The binder covers a surface made of two helical stretches of its target, one near the middle of the chain and one close to its C-terminal end, together with the loop residue that closes the chain. This surface mixes small and greasy side chains with acidic and basic ones, so it offers both apolar patches and charges. The target is small ribosomal subunit protein bS20 from an Acidimicrobiia bacterium, a protein of the small ribosomal subunit. The binder is a nanobody, numbered here sequentially along its chain rather than by an antibody scheme. All structures and outcomes below are computed, not measured.

Target sequence: MPHTKSQEKRDRQAIANRGRNRAIRSELKTRTRHVEEAAASGDREAAEQALRIAQKRTDQAVAKGVLKKNTANRRKAKLERLVSSL

Starting nanobody: QVQLQESGGGLEQPGGSLRLSCATSGVSGSIYMTGWYRQAPGKQRELVATFLKGVRIIYADFVEGRFTISRDNAKNTVYLQMNGLRPEDTAVYYCHAALYSEETETFEWYWGQGTQVTVSS

Modelled complex:
């Protein structure tokens, strides 16, 4: 008979991993939104501060395997260009 | 050639309403932001409301629920419904668009000519 304890452990770990990855993606959305909102308001200093945080969180998401490096680089570069266009 | 054409400004009483329109033409990139800024005499231009990346909306704090931004994508037109007007809303209102070009990897900001809104008792 299959081991129900092993299946239960895999199920719990899968749920936890999905939750962690979702939280990381949600954090990236939030940090990106803060950059965009500060840029829209014309507050260059706030936009630069928000950009530093967004870059850090994006790099952390790559390190955790949630986001591919090339995707992260494109996203960071686009936000940098937005802030510098102010 | 990107062109933004505002209309709908005018003179109103406090508590009155106006609806601004902005028609956009000549867009060859993706619209990243489009909406409304205003500039009162002697002040810097400030955000009123904008769409961000299609459907997300940002309002300035001073709007306090009195203004509503909307759009008609078939007409390439963005609207600002202004209710509960106050004398401090007196300004030139500018339509804007920020476009992102994937080809040049740059943001370009475009502005209309502006439409005057005057609120006086």

In the starting model, CDR1 places Y32 against target residues E36, K78 and L82, and M33 against A40 and L82. In CDR2, L52, K53, R56 and I58 gather around the acidic pair E36 and E37. CDR3 reaches the C-terminal helix through Y100, E105, F107 and W109, which meet K78, R81, L82 and S85. Framework residues Y37 and L47 touch A40, and L47 also touches S41. This design is the first reference, and a variant replaces it only by scoring above it.

The first variant carries K53Q in CDR2, where K53 forms a salt bridge with target E36. It scores level with the reference, which stays in place. Q53 keeps a hydrogen bond to E36, while the binder's R56 shifts its salt bridge from E37 to E36 and L47 loses S41. The charge at position 53 probably adds little on balance.

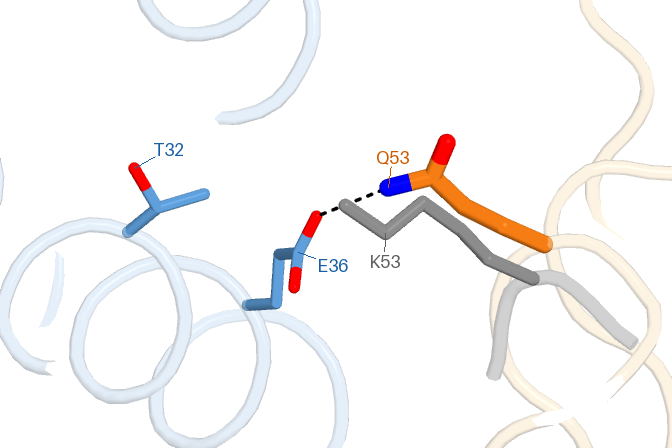
Close-up of K53Q, with the old side chain in gray, the new one in orange and target residues T32 and E36 in blue. Throughout, dashed lines are the polar contacts of just the one model drawn; only those that persist from model to model count as bonds in the text.

At the far end of CDR3, W109 hydrogen-bonds to target S85, and the next mutation is W109N. No clear difference from the reference emerges in silico, so the reference is unchanged. N109 hydrogen-bonds to the backbone of S85, although E105 no longer rests on R81. A smaller polar side chain can apparently still serve this spot.

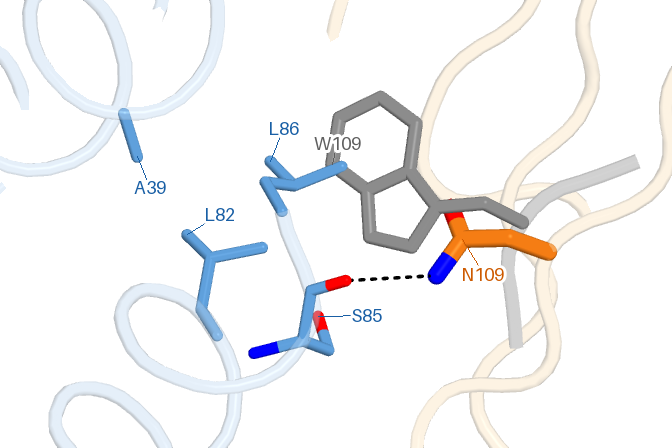
Close-up of W109N, with target residues A39, L82, S85 and L86 drawn.

T50S trims a CDR2 residue that makes only marginal contact with target A40. The variant is predicted to bind about as tightly as the reference, which is kept. S50 has no lasting contact with the target, and since T50 had little to lose, a small effect is unsurprising.

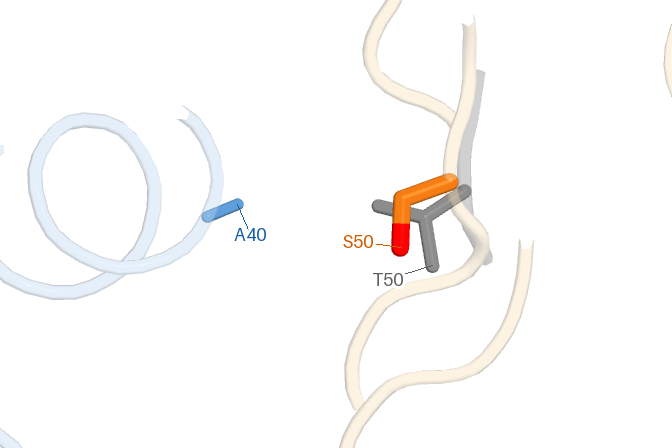
Close-up of T50S, with target residue A40 drawn.

M33E changes the CDR1 residue that lies against target A40 and L82. This variant scores far below the reference and is not carried forward. The model gives no trustworthy placement for E33, so its contacts cannot be described. The likely problem is a negative charge put where an apolar side chain had met apolar neighbors, with acidic E36 also close by.

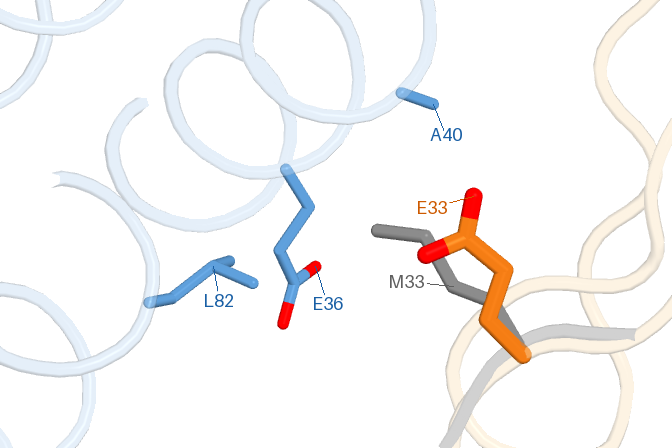
Close-up of M33E laid onto the earlier design's pose, with target residues E36, A40 and L82 drawn.

In CDR3, E105 holds target R81 in three ways: a hydrogen bond from its own backbone, side-chain packing and a salt bridge. E105S removes the acid. The outcome is a near tie, and the reference stays. S105 keeps the backbone hydrogen bond and the packing but not the salt bridge, which suggests that the charge pair contributes little net benefit.

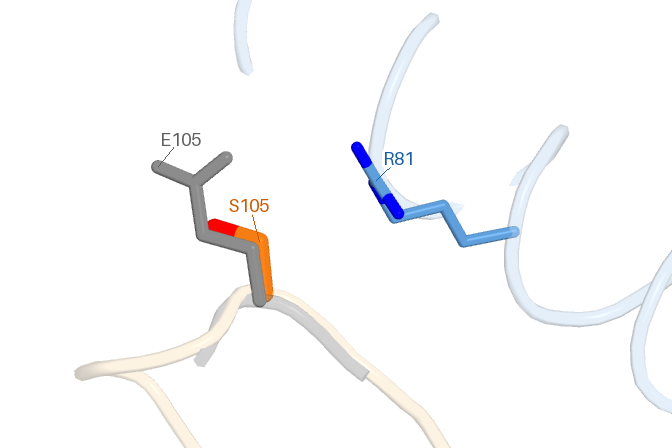
Close-up of E105S, with target residue R81 drawn.

F107 sits in CDR3 against target K78, R81 and L82, and F107R exchanges its aromatic ring for a positive charge. The variant underperforms the reference by a wide margin in silico and is dropped. No reliable position is found for R107. Repulsion from the basic K78 and R81, along with the loss of an apolar ring, plausibly explains the result.

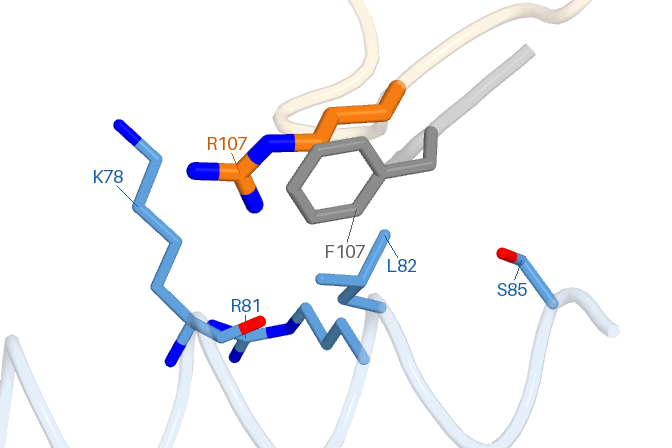
Close-up of F107R laid onto the earlier design's pose, with target residues K78, R81, L82 and S85 drawn.

Y100I + F107L replaces two CDR3 aromatics with aliphatic residues. Y100 lies against target K78, and F107 covers K78, R81 and L82. Together the mutations are predicted to bind much more weakly, and the reference holds. Neither new side chain is placed with confidence. Both replacements are apolar, so the missing aromatic rings are a likelier cause than polarity, but the two changes cannot be separated.

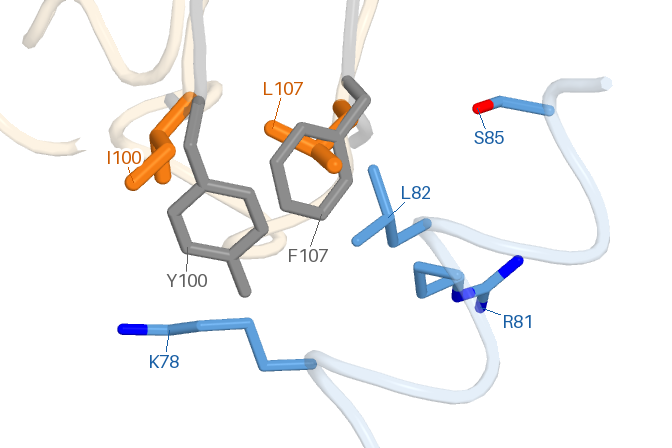
Close-up of Y100I + F107L, with target residues K78, R81, L82 and S85 drawn.

Y32P alters CDR1, where Y32 hydrogen-bonds to target E36 and also rests on E36, K78 and L82. The variant scores below the reference, by a clear but not extreme margin, and is set aside. P32 makes no lasting contact, M33 and L47 both lose A40, and R56 moves its salt bridge from E37 to E36. Proline offers neither the hydroxyl nor the aromatic ring of tyrosine, which probably accounts for the loss.

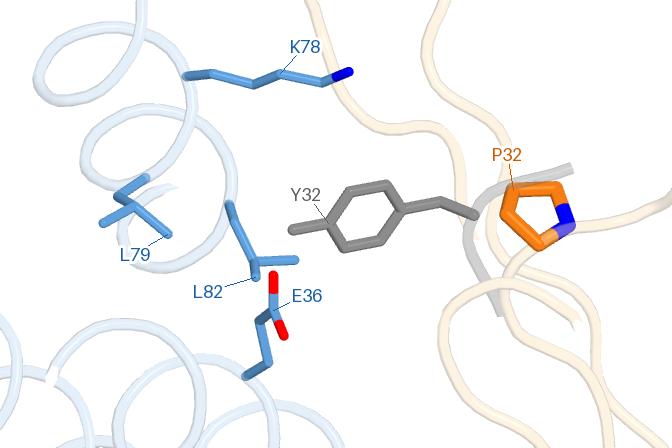
Close-up of Y32P, with target residues E36, K78, L79 and L82 drawn.

M33F returns to the CDR1 residue that touches target A40 and L82, this time with an aromatic replacement. It outperforms the reference in silico and becomes the new reference. F33 lies against E36, A39 and A40, though it gives up L82, and neighboring Y32 loses K78. A broad apolar ring seems to suit this small-residue patch of the helix.

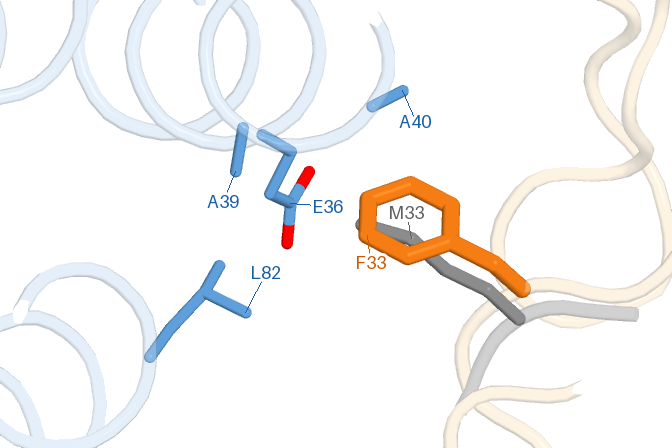
Close-up of M33F, with target residues E36, A39, A40 and L82 drawn.

With F33 in place, I58V shortens a CDR2 side chain that rests on target E37. The score is essentially unchanged, and the M33F design remains the reference. V58 only grazes E37, so the contact made by I58 probably carries little weight.

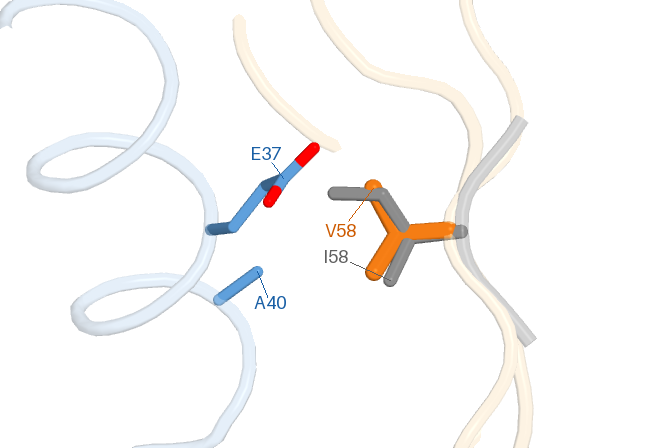
Close-up of I58V, with target residues E37 and A40 drawn.

F33Y + L52I combines a CDR1 and a CDR2 mutation. F33 covers target E36, A39 and A40, while L52 touches E36. The pair is predicted to bind more tightly than the reference and takes its place. Y33 hydrogen-bonds to the backbone of E36 and lies against A40 and L82, and I52 still rests on E36. The added hydroxyl may help, but the contacts do not show which mutation is responsible.

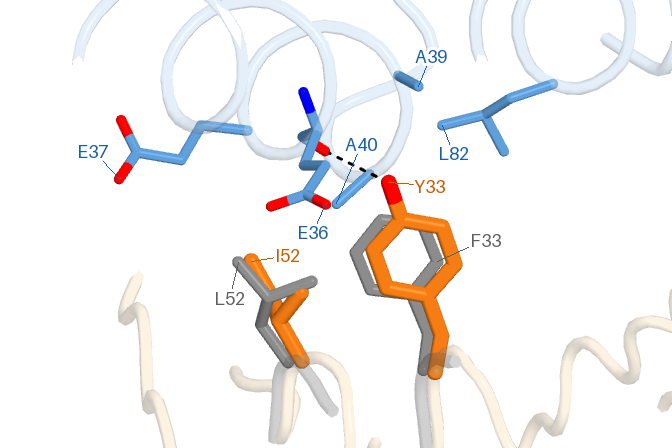
Close-up of F33Y + L52I, with target residues E36, E37, A39, A40 and L82 drawn.

Y32E + W109Y changes both ends of the contact surface. In the current reference, Y32 hydrogen-bonds to and rests on target E36, while W109 hydrogen-bonds to S85. The variant falls far below the reference, which is retained. E32 forms a salt bridge with K78 and Y109 lies against S85, but Y33 loses its hydrogen bond to E36 and E105 its packing on R81. An acid at position 32 probably sits poorly near the acidic E36, although the share of W109Y remains unknown.

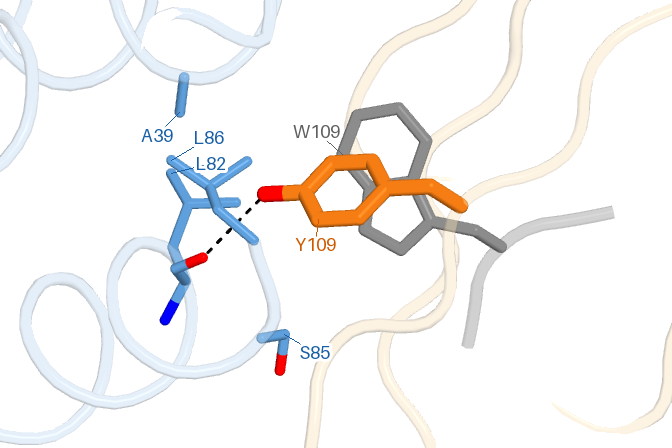
Close-up of the W109Y part of Y32E + W109Y, with target residues A39, L82, S85 and L86 drawn.

E105Q + F107D makes one CDR3 side chain neutral and another acidic. E105 has its backbone hydrogen bond, packing and salt bridge with target R81, and F107 lies over K78, R81 and L82. In silico, the pair greatly underperforms the reference and is rejected. Q105 hardly meets R81; D107 rests on R81 and hydrogen-bonds to the backbone of L82, while Y32 loses E36. Polar contacts evidently do not make up for what is lost, perhaps chiefly the aromatic surface, though the mutations are not tested apart.

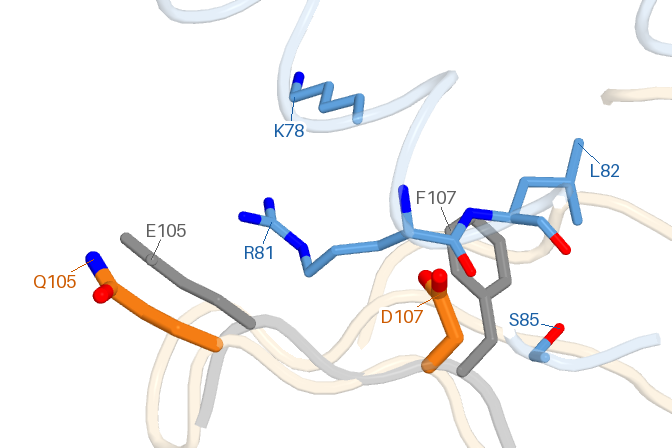
Close-up of E105Q + F107D, with target residues K78, R81, L82 and S85 drawn.

Y33F removes only the hydroxyl from the CDR1 tyrosine, which hydrogen-bonds to the backbone of target E36 and lies against A40 and L82. The variant and the reference come out even, so Y33 stays. F33 spreads over E36, A39, A40 and L82, and this wider packing may offset the lost hydrogen bond.

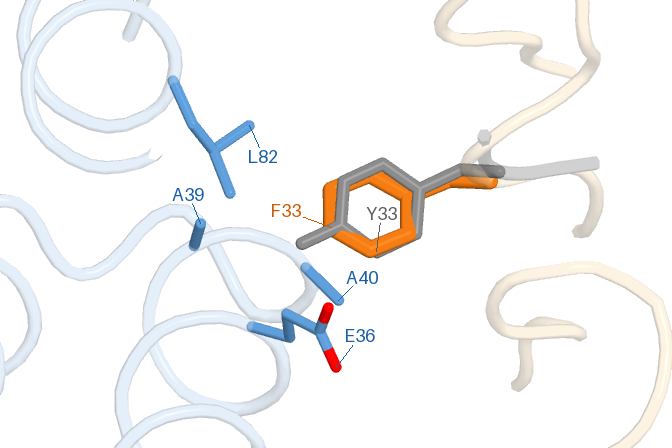
Close-up of Y33F, with target residues E36, A39, A40 and L82 drawn.

Y33F + L99I repeats that mutation and adds one in CDR3, at a leucine with no lasting target contact. The score is again close to that of the reference, which is kept. F33 makes the same four contacts, I99 makes none, and L47 loses A40. A change between similar apolar residues away from the target would be expected to matter little.

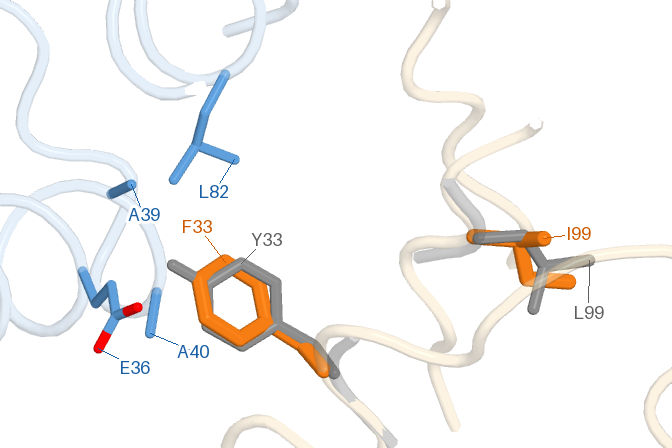
Close-up of Y33F + L99I, with target residues E36, A39, A40 and L82 drawn.

E103D shortens a CDR3 acid that has no lasting contact with the target. It neither gains nor loses noticeably against the reference, which stands. D103 also remains clear of the target, and the charge is unchanged, so a flat result fits.

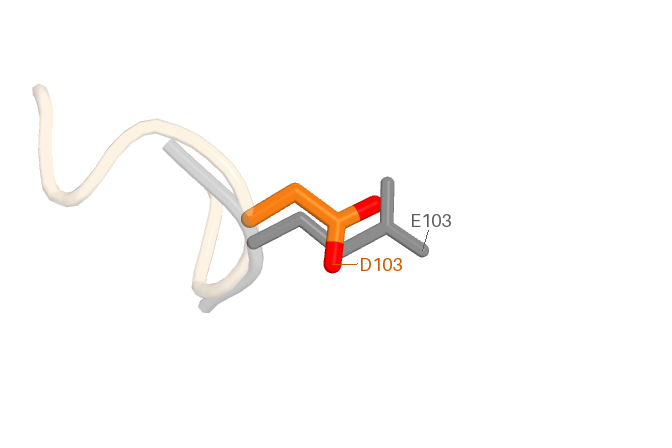
Close-up of E103D, with no target residue close enough to be drawn.

I58K puts a basic side chain in CDR2 where I58 rests on target E37. Its predicted binding is on a par with the reference, and I58 is retained. K58 still lies against E37, and I52 now touches E37 too, but no salt bridge appears. Without that charge pair, the lysine has no evident advantage.

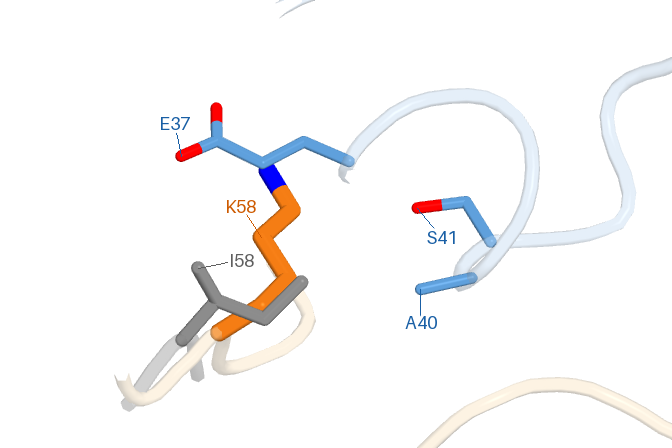
Close-up of I58K, with target residues E37, A40 and S41 drawn.

K53G + I58F removes one CDR2 side chain and enlarges another. K53 forms its salt bridge with target E36, and I58 rests on E37. The combined variant scores about the same as the reference, which does not change. G53 makes no lasting contact and F58 still lies against E37. Either both effects are small or they cancel; the contacts do not decide.

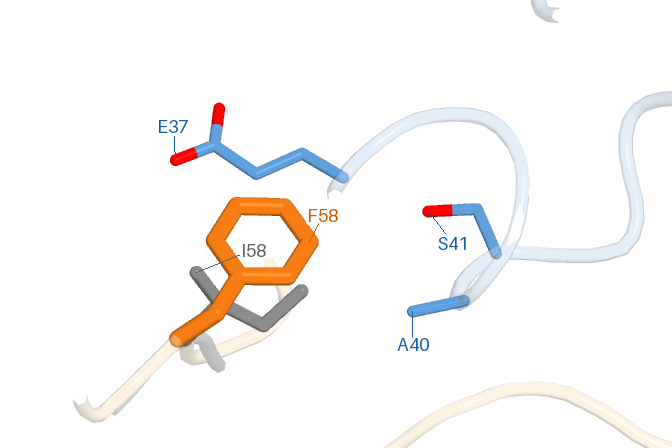
Close-up of the I58F part of K53G + I58F, with target residues E37, A40 and S41 drawn.

T50H + F107R pairs a CDR2 residue that just grazes target A40 with the CDR3 phenylalanine that covers K78, R81 and L82. The variant scores far below the reference and is discarded. Neither H50 nor R107 is placed reliably. F107R alone was similarly damaging in the starting design, so charge repulsion from K78 and R81 may again be involved; the effect of T50H cannot be read.

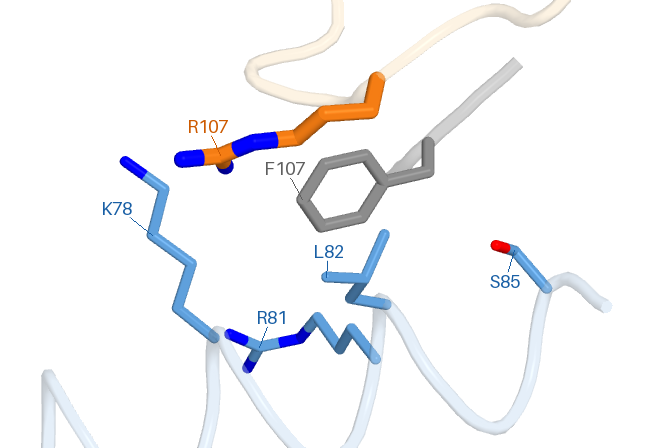
Close-up of the F107R part of T50H + F107R laid onto the earlier design's pose, with target residues K78, R81, L82 and S85 drawn.

The best design overall is the reference with Y33 and I52, which differs from the start by M33Y + L52I and scores far above it. Its modelled interface carries moderate confidence.

Final nanobody: QVQLQESGGGLEQPGGSLRLSCATSGVSGSIYYTGWYRQAPGKQRELVATFIKGVRIIYADFVEGRFTISRDNAKNTVYLQMNGLRPEDTAVYYCHAALYSEETETFEWYWGQGTQVTVSS

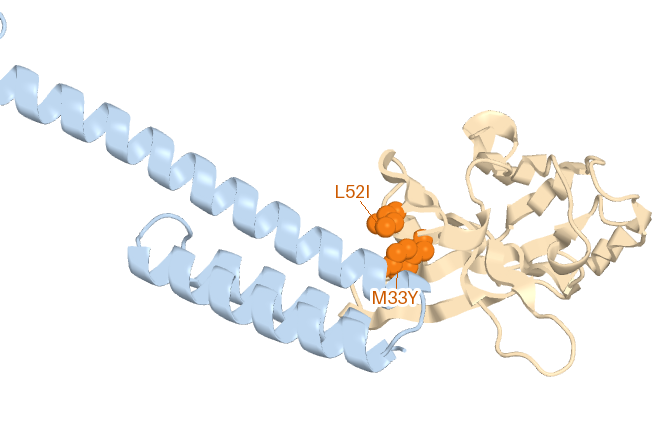
The whole final complex, with the target in pale blue, the binder in pale orange and the side chains that differ from the start as orange spheres.

The predictions favor a binder that sets aromatic side chains against the two helical stretches of this target. Position 33 wants an aromatic ring over A40 and its neighbors: phenylalanine improves on methionine, tyrosine and phenylalanine score alike beside I52, and glutamate is strongly disfavored. Position 107 appears to need phenylalanine against K78, R81 and L82. Arginine there fails even as a single change, while leucine and aspartate fail only in combinations that leave their own shares uncertain. Tyrosine is favored at position 32, where it meets E36; proline is worse, and glutamate fails alongside W109Y. Y100 may matter too, but it was never changed alone.

Other positions look more forgiving. Position 58 accepts valine or lysine, and position 53 accepts glutamine, with little change in score. E105 can become serine and W109 can become asparagine at little predicted cost, so a salt bridge or a large ring is not automatically valuable. Isoleucine at position 52 belongs to the best design, but its separate benefit is unproven. The main things to avoid are an acid at position 33 and a positive charge at position 107, where the surroundings are apolar or already basic.